The target was the quinol monooxygenase YgiN from Nocardioidaceae.

Target sequence: MTVIRSVLRLKPRPDGDGEVLDFYERHAILARALADGGCAGAELHVRVPQRDEVVVTALWHSVADYQEWTVSSARASYADDLEELLAPESLPLGSGDLYEVVVSMSGADA

Starting binder: FGPIAEKALEELKKKIKEAGIEDYKEIPLAAAYFQKLYKVAKKGGLEEFKKKLEKYAELYLNKIENPKLKKIAEEFEKFVKRVAEKLS

The two are predicted to dock like this:
Amino acid sequence: MTVIRSVLRLKPRPDGDGEVLDFYERHAILARALADGGCAGAELHVRVPQRDEVVVTALWHSVADYQEWTVSSARASYADDLEELLAPESLPLGSGDLYEVVVSMSGADA
Amino acid sequence: FGPIAEKALEELKKKIKEAGIEDYKEIPLAAAYFQKLYKVAKKGGLEEFKKKLEKYAELYLNKIENPKLKKIAEEFEKFVKRVAEKLS
Repeated sequence: MTVIRSVLRLKPRPDGDGEVLDFYERHAILARALADGGCAGAELHVRVPQRDEVVVTALWHSVADYQEWTVSSARASYADDLEELLAPESLPLGSGDLYEVVVSMSGADA
Repeated sequence: FGPIAEKALEELKKKIKEAGIEDYKEIPLAAAYFQKLYKVAKKGGLEEFKKKLEKYAELYLNKIENPKLKKIAEEFEKFVKRVAEKLS
């Protein structure tokens, strides 16, 4: 069983002030990705300390599940508005990079 | 999106799957190309479709290198053009 990690890097416009993070929260984008069962987890990150890059990561049961998300109506419903918040080097909004999870460990278990 | 757009998007996905296309980087470009053109055609008919066509081709269609996928994207562009003509 292969678990896939997606990594989508988003460069906000230079004159922005947290608009991409606010957008993800307002549209509940991570929750929408999780709703269909193909996505097993998702995280929204901002680069420290500069806060000048947002990274969206998620876990998928397969490459096919990620592909279904990237072409979904749910994603399409907000894609235009999200692209308005991004620097040109993050356009067009497409696919993140995909990685096979080879090792996974948690420090939280006792 | 309306029912016609949802059905067309499902046909797009089906054609991609039947063609055995696995270029995960390019597939969303084809979907976005269709979806954006459909939105402008629905809002402004053939005139708006024509105004946006070159921009969206440059941003999405022309970045597709897989020839089967590019052909599929072009088929759905023609579908959207027909929709735009009927709305004009």

Every structure and binding outcome here came from computation, not from measurement.

## Mutant 1: Q35F

Gln35, in the binder's second helix, rested against the target's Ala76. With Q35F, the binder ended up binding better in the prediction, and this mutant became the template. Phe35 kept Ala76 and also reached the target's Ser72 and Ser73, probably because a broad ring could cover more of this patch of small side chains.

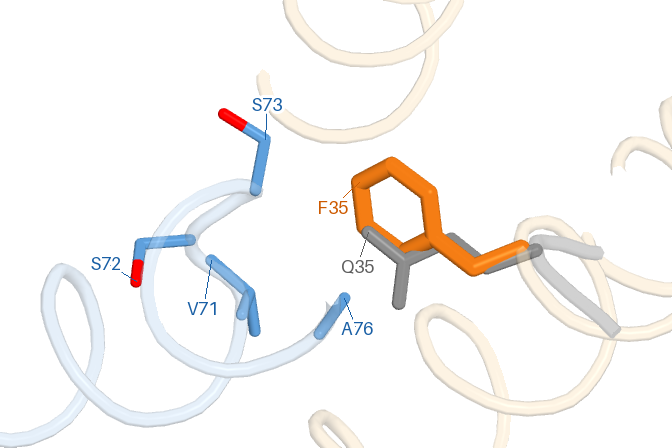
Q35F beside target Ser72, Ser73 and Ala76, with the old side chain gray, the new one orange and target residues blue. Only one of the repeated predictions is pictured each time, with dashes for its possible hydrogen bonds; the text counts only contacts that most of the models share.

## Mutant 2: Y24H

The binder's Tyr24, also in helix 2, lay against target Gln67 and Leu98. Y24H left a far weaker predicted binder. The mutant could not be placed reliably on the target, so its contacts were unknown. The smaller, more polar histidine may have been a poor partner for leucine.

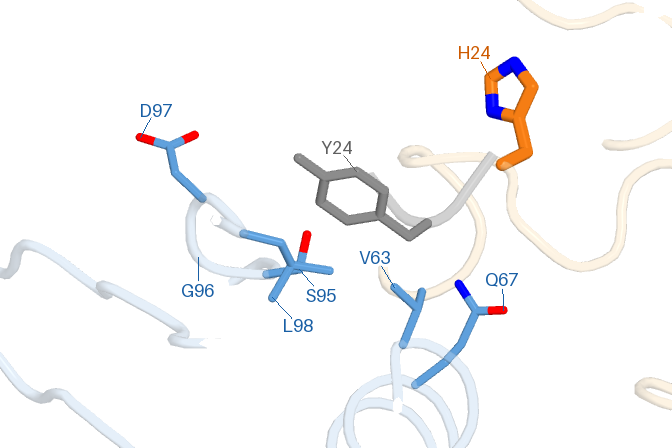
Y24H near target Val63, Gln67 and Leu98.

## Mutant 3: K17R

Lys17, in the binder's first helix, had no lasting contact with the target. The K17R substitution spared predicted affinity, and the template stayed unchanged. Arginine made no firm contact either, as suited a conservative swap outside the interface.

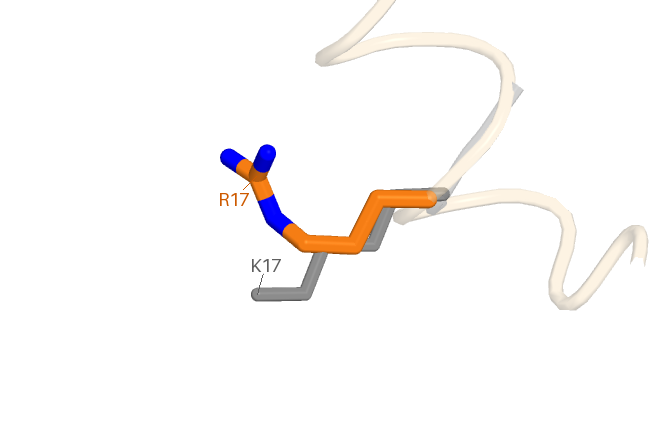
K17R, with no target residue close enough to draw.

## Mutant 4: K42M

Lys42 in binder helix 2 did not engage the target. Built from the template, K42M was predicted to be neither stronger nor weaker, and was not kept. Methionine also stayed clear, and a new contact between binder Phe1 and target Ser73 brought no evident gain.

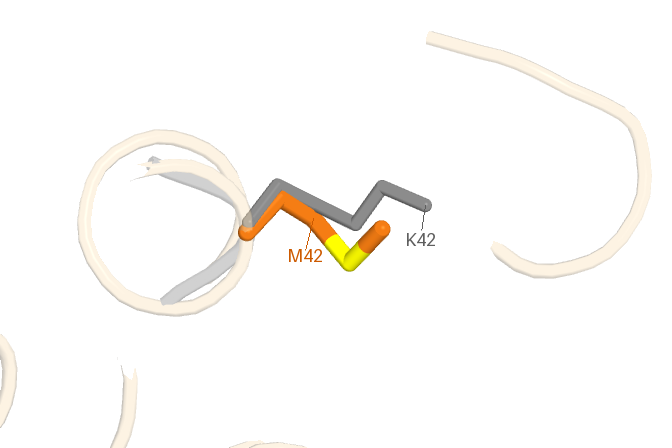
K42M, with no target residue within drawing range.

## Mutant 5: G2D/P28F

Gly2, in the binder's opening loop, had no regular partner, while Pro28 in helix 2 met target Thr70 and Ser95. As for G2D/P28F, modelled binding ended up far better, making this the new template.

Asp2 remained unengaged, whereas Phe28 added target Gly94 to proline's contacts. Elsewhere, binder Tyr24 gained target Tyr66 and Ile27 gained Gln67, although binder Tyr60 lost its hydrogen bond to Glu83. An aromatic ring fitting between the target's helix and loop was a plausible explanation, but neither substitution was tested alone.

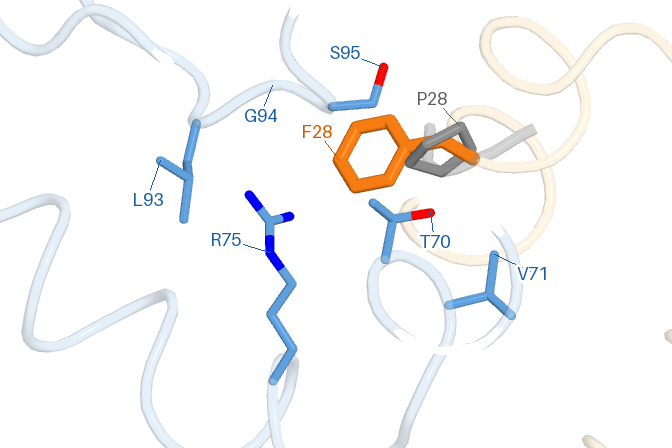
P28F near target Thr70, Gly94 and Ser95.

## Mutant 6: K36R

Lys36 in binder helix 2 formed salt bridges with target Asp80 and Glu83. K36R left the binder weaker in the prediction. Arginine kept both bridges, so the contacts did not explain the loss. Its bulkier tip may have fitted less comfortably.

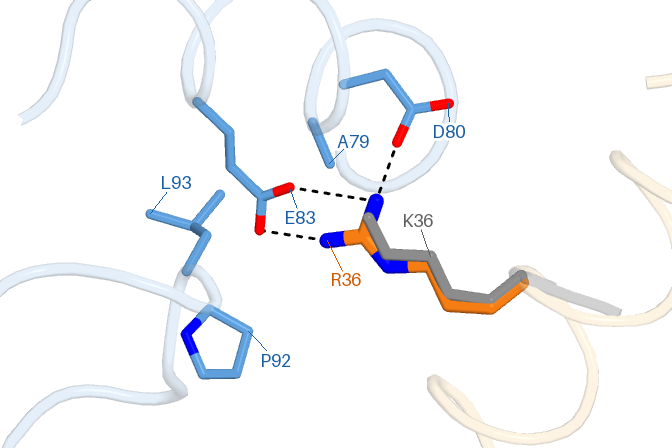
K36R beside target Asp80 and Glu83.

## Mutant 7: K25T/Y60I

Lys25 in binder helix 2 made a salt bridge with target Asp97 and a hydrogen bond to the Gly96 backbone. Tyr60 in helix 3 leaned on target Pro92. Together, K25T/Y60I severely compromised predicted affinity.

Thr25, short and uncharged, only grazed target Ser95, while Ile60 scarcely reached Pro92. The binder's Leu59 also lost Pro92. Losing either the charge pair or the proline cover could have been responsible.

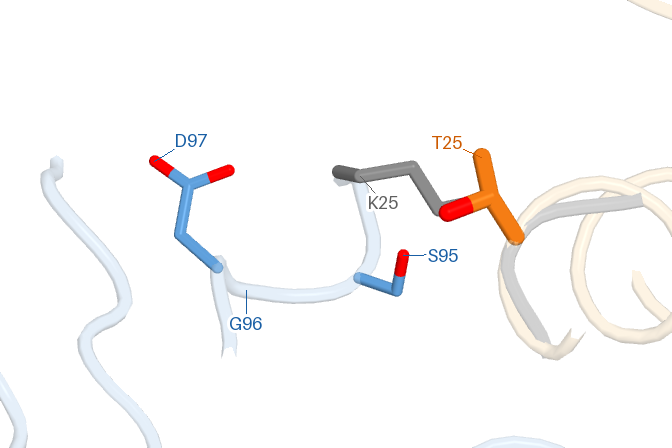
K25T near target Ser95, Gly96 and Asp97.

## Mutant 8: F28Y

The binder's Phe28 sat against target Thr70, Gly94 and Ser95. The F28Y mutant was predicted to match the template, which was retained. Tyr28 preserved those contacts and added target Leu93, including a hydrogen bond to its backbone. The shared ring apparently mattered more, perhaps because the new bond only repaid the cost of taking the hydroxyl out of water.

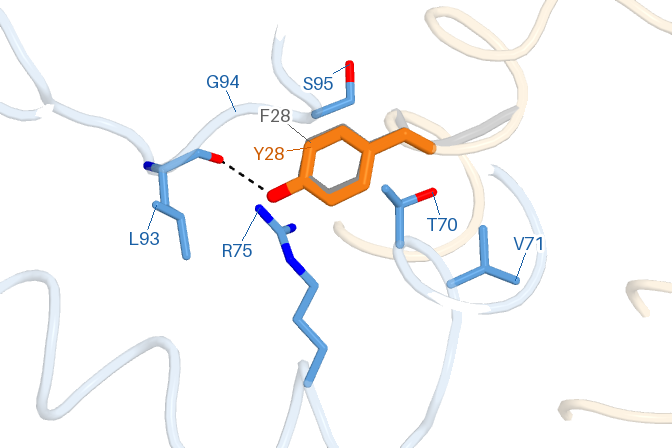
F28Y among target Thr70, Leu93, Gly94 and Ser95.

## Mutant 9: K39Y/L59S

Lys39 in binder helix 2 formed a salt bridge with target Asp80, and Leu59 in helix 3 touched Pro92. With K39Y/L59S, computed binding ended up far worse.

Tyr39 found no stable partner, Ser59 only brushed Pro92, and binder Phe1 lost target Ala76 and Ser77. The pair removed both a complementary charge and a nonpolar contact, and their effects could not be separated.

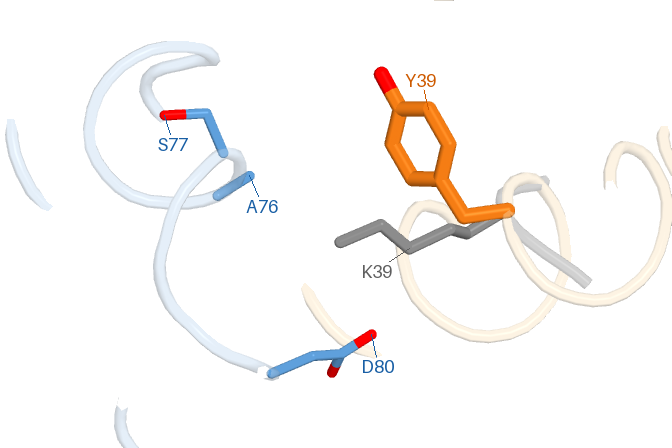
K39Y near target Ala76, Ser77 and Asp80.

## Mutant 10: F1Y/E6D

Phe1, at the binder's N-terminus, covered target Ser73, Ala76 and Ser77, while Glu6 in helix 1 hydrogen-bonded to Ser73. F1Y/E6D left a weaker predicted binder. Tyr1 no longer settled on the target, and Asp6 made only glancing contact with Ser73. The added hydroxyl, the shorter acid or both may have loosened this end of the interface.

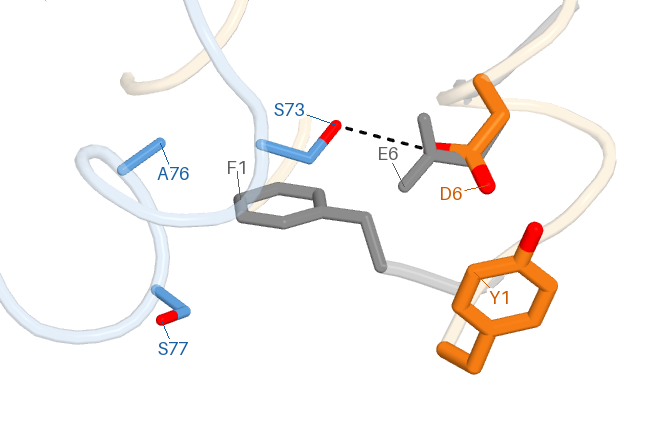
F1Y and E6D near target Ser73, Ala76 and Ser77.

## Mutant 11: Y60W

The binder's Tyr60 rested on target Pro92. Y60W left predicted affinity about the same and was not carried forward. Trp60 kept that contact without adding another. Aromatic faces often sit well against proline, and either ring seemed sufficient here.

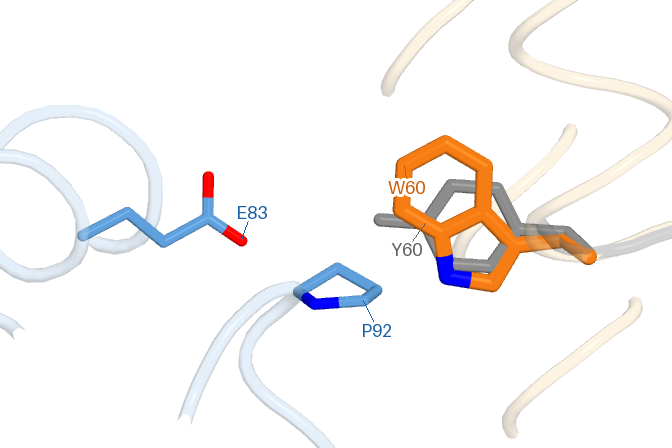
Y60W beside target Glu83 and Pro92.

## Mutant 12: L9M/K36F

Leu9 in binder helix 1 skimmed target Val71 and Ser73, while Lys36 paired with Asp80 and Glu83. Compared with the template, L9M/K36F was by far the weaker binder in the prediction.

No dependable binding arrangement emerged. Phenylalanine could not supply lysine's salt bridges, making K36F the likelier cause, though L9M may have contributed.

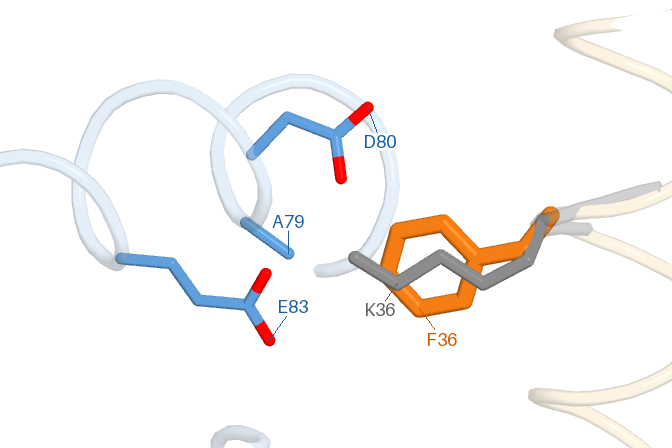
K36F near target Asp80 and Glu83, with the mutant laid onto the template's pose.

## Mutant 13: E22S

Glu22, in the loop before binder helix 2, lightly touched target Gln67. As for E22S, the binder was predicted to bind about as well as before, and the template stood. Serine's contact was equally faint, suggesting that this position contributed little.

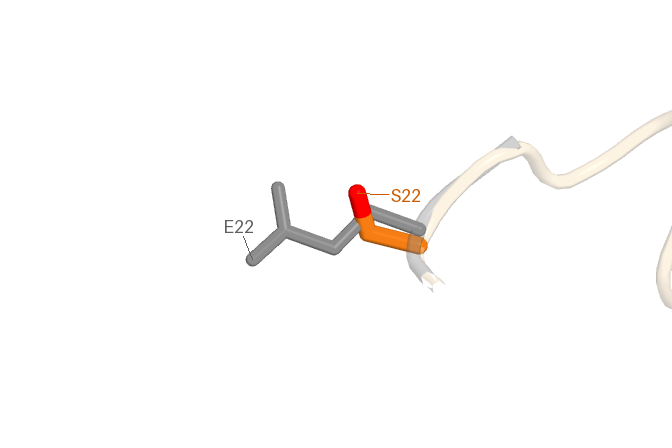
E22S, with no target residue near enough to show.

## Mutant 14: K13R

Lys13 in binder helix 1 formed a salt bridge with target Glu68. K13R left the binder weaker in the model. Arginine retained the bridge, while binder Lys39 lost some contact with target Asp80 and gained a hydrogen bond to the Ala76 backbone. These shifts offered no clear explanation, but preserving charge was again not enough.

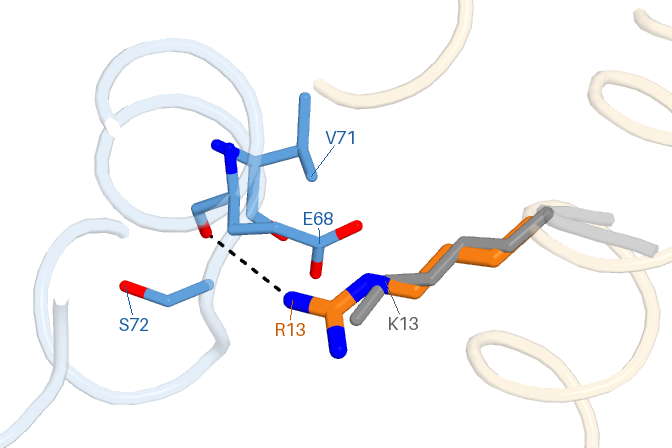
K13R near target Glu68, Val71 and Ser72.

## Mutant 15: F35I

The binder's Phe35 spanned target Ser72, Ser73 and Ala76. The F35I substitution sharply reduced predicted affinity. Ile35 reached only Ala76, like the original glutamine, and binder Phe1 lost target Ser77. The site apparently needed the breadth of a ring as well as a nonpolar surface.

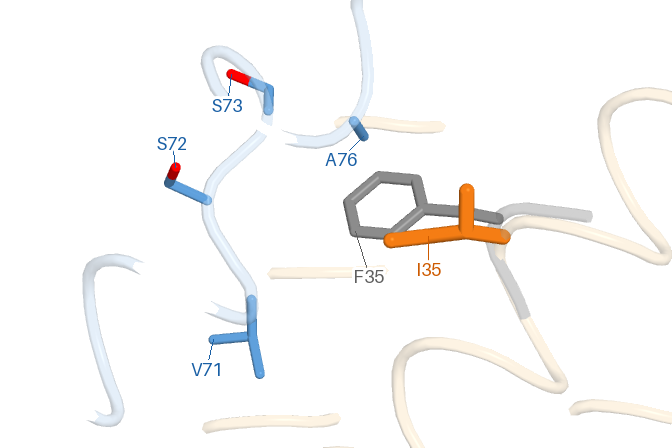
F35I beside target Ser72, Ser73 and Ala76.

## Mutant 16: F28L

Phe28 in the binder contacted target Thr70, Gly94 and Ser95. Made from the template, F28L was predicted to be much the weaker binder.

Leucine touched the same residues, so the identity of its partners did not explain the drop, although binder Phe1 again lost target Ser77. Since tyrosine had been tolerated, a flat aromatic face probably fitted this shallow surface more closely. With Asp2 still present, the result also supported a role for Phe28 in the earlier gain.

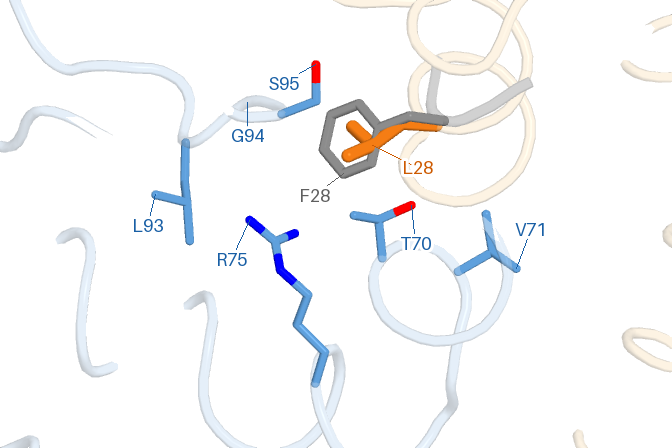
F28L near target Thr70, Gly94 and Ser95.

## What the predictions favored

The best design carried G2D/P28F/Q35F and was predicted to bind far better than the start, with a confidently modelled interface.

Final binder: FDPIAEKALEELKKKIKEAGIEDYKEIFLAAAYFFKLYKVAKKGGLEEFKKKLEKYAELYLNKIENPKLKKIAEEFEKFVKRVAEKLS

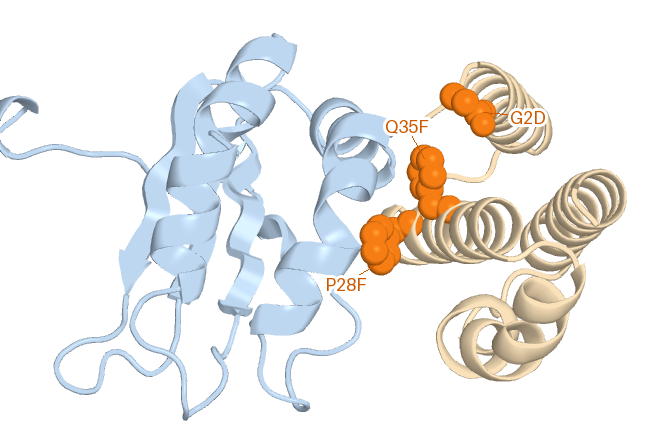
The final complex, with the target pale blue, the binder pale orange and side chains that differ from the start as orange spheres.

The predictions favored aromatic rings along binder helix 2: tyrosine at 24 against target Gln67 and Leu98, phenylalanine or tyrosine at 28 against Thr70, Gly94 and Ser95, and phenylalanine at 35 over Ser72, Ser73 and Ala76. Histidine at 24, leucine at 28 and isoleucine at 35 were the replacements to avoid.

Around these rings, binder lysines met the target's acids: Lys13 with Glu68, Lys25 with Asp97, Lys36 with Asp80 and Glu83, and Lys39 with Asp80. Even arginine lowered predicted binding at 13 and 36.

The models also favored covering target Pro92 with binder Leu59 and a tyrosine or tryptophan at 60, and keeping binder Phe1 and Glu6 near target Ser73. Apart from the tryptophan swap, the evidence for these positions, and for Lys25 and Lys39, came from paired substitutions and was less certain. Binder positions 17, 22 and 42 tolerated the changes tried but offered no predicted gain.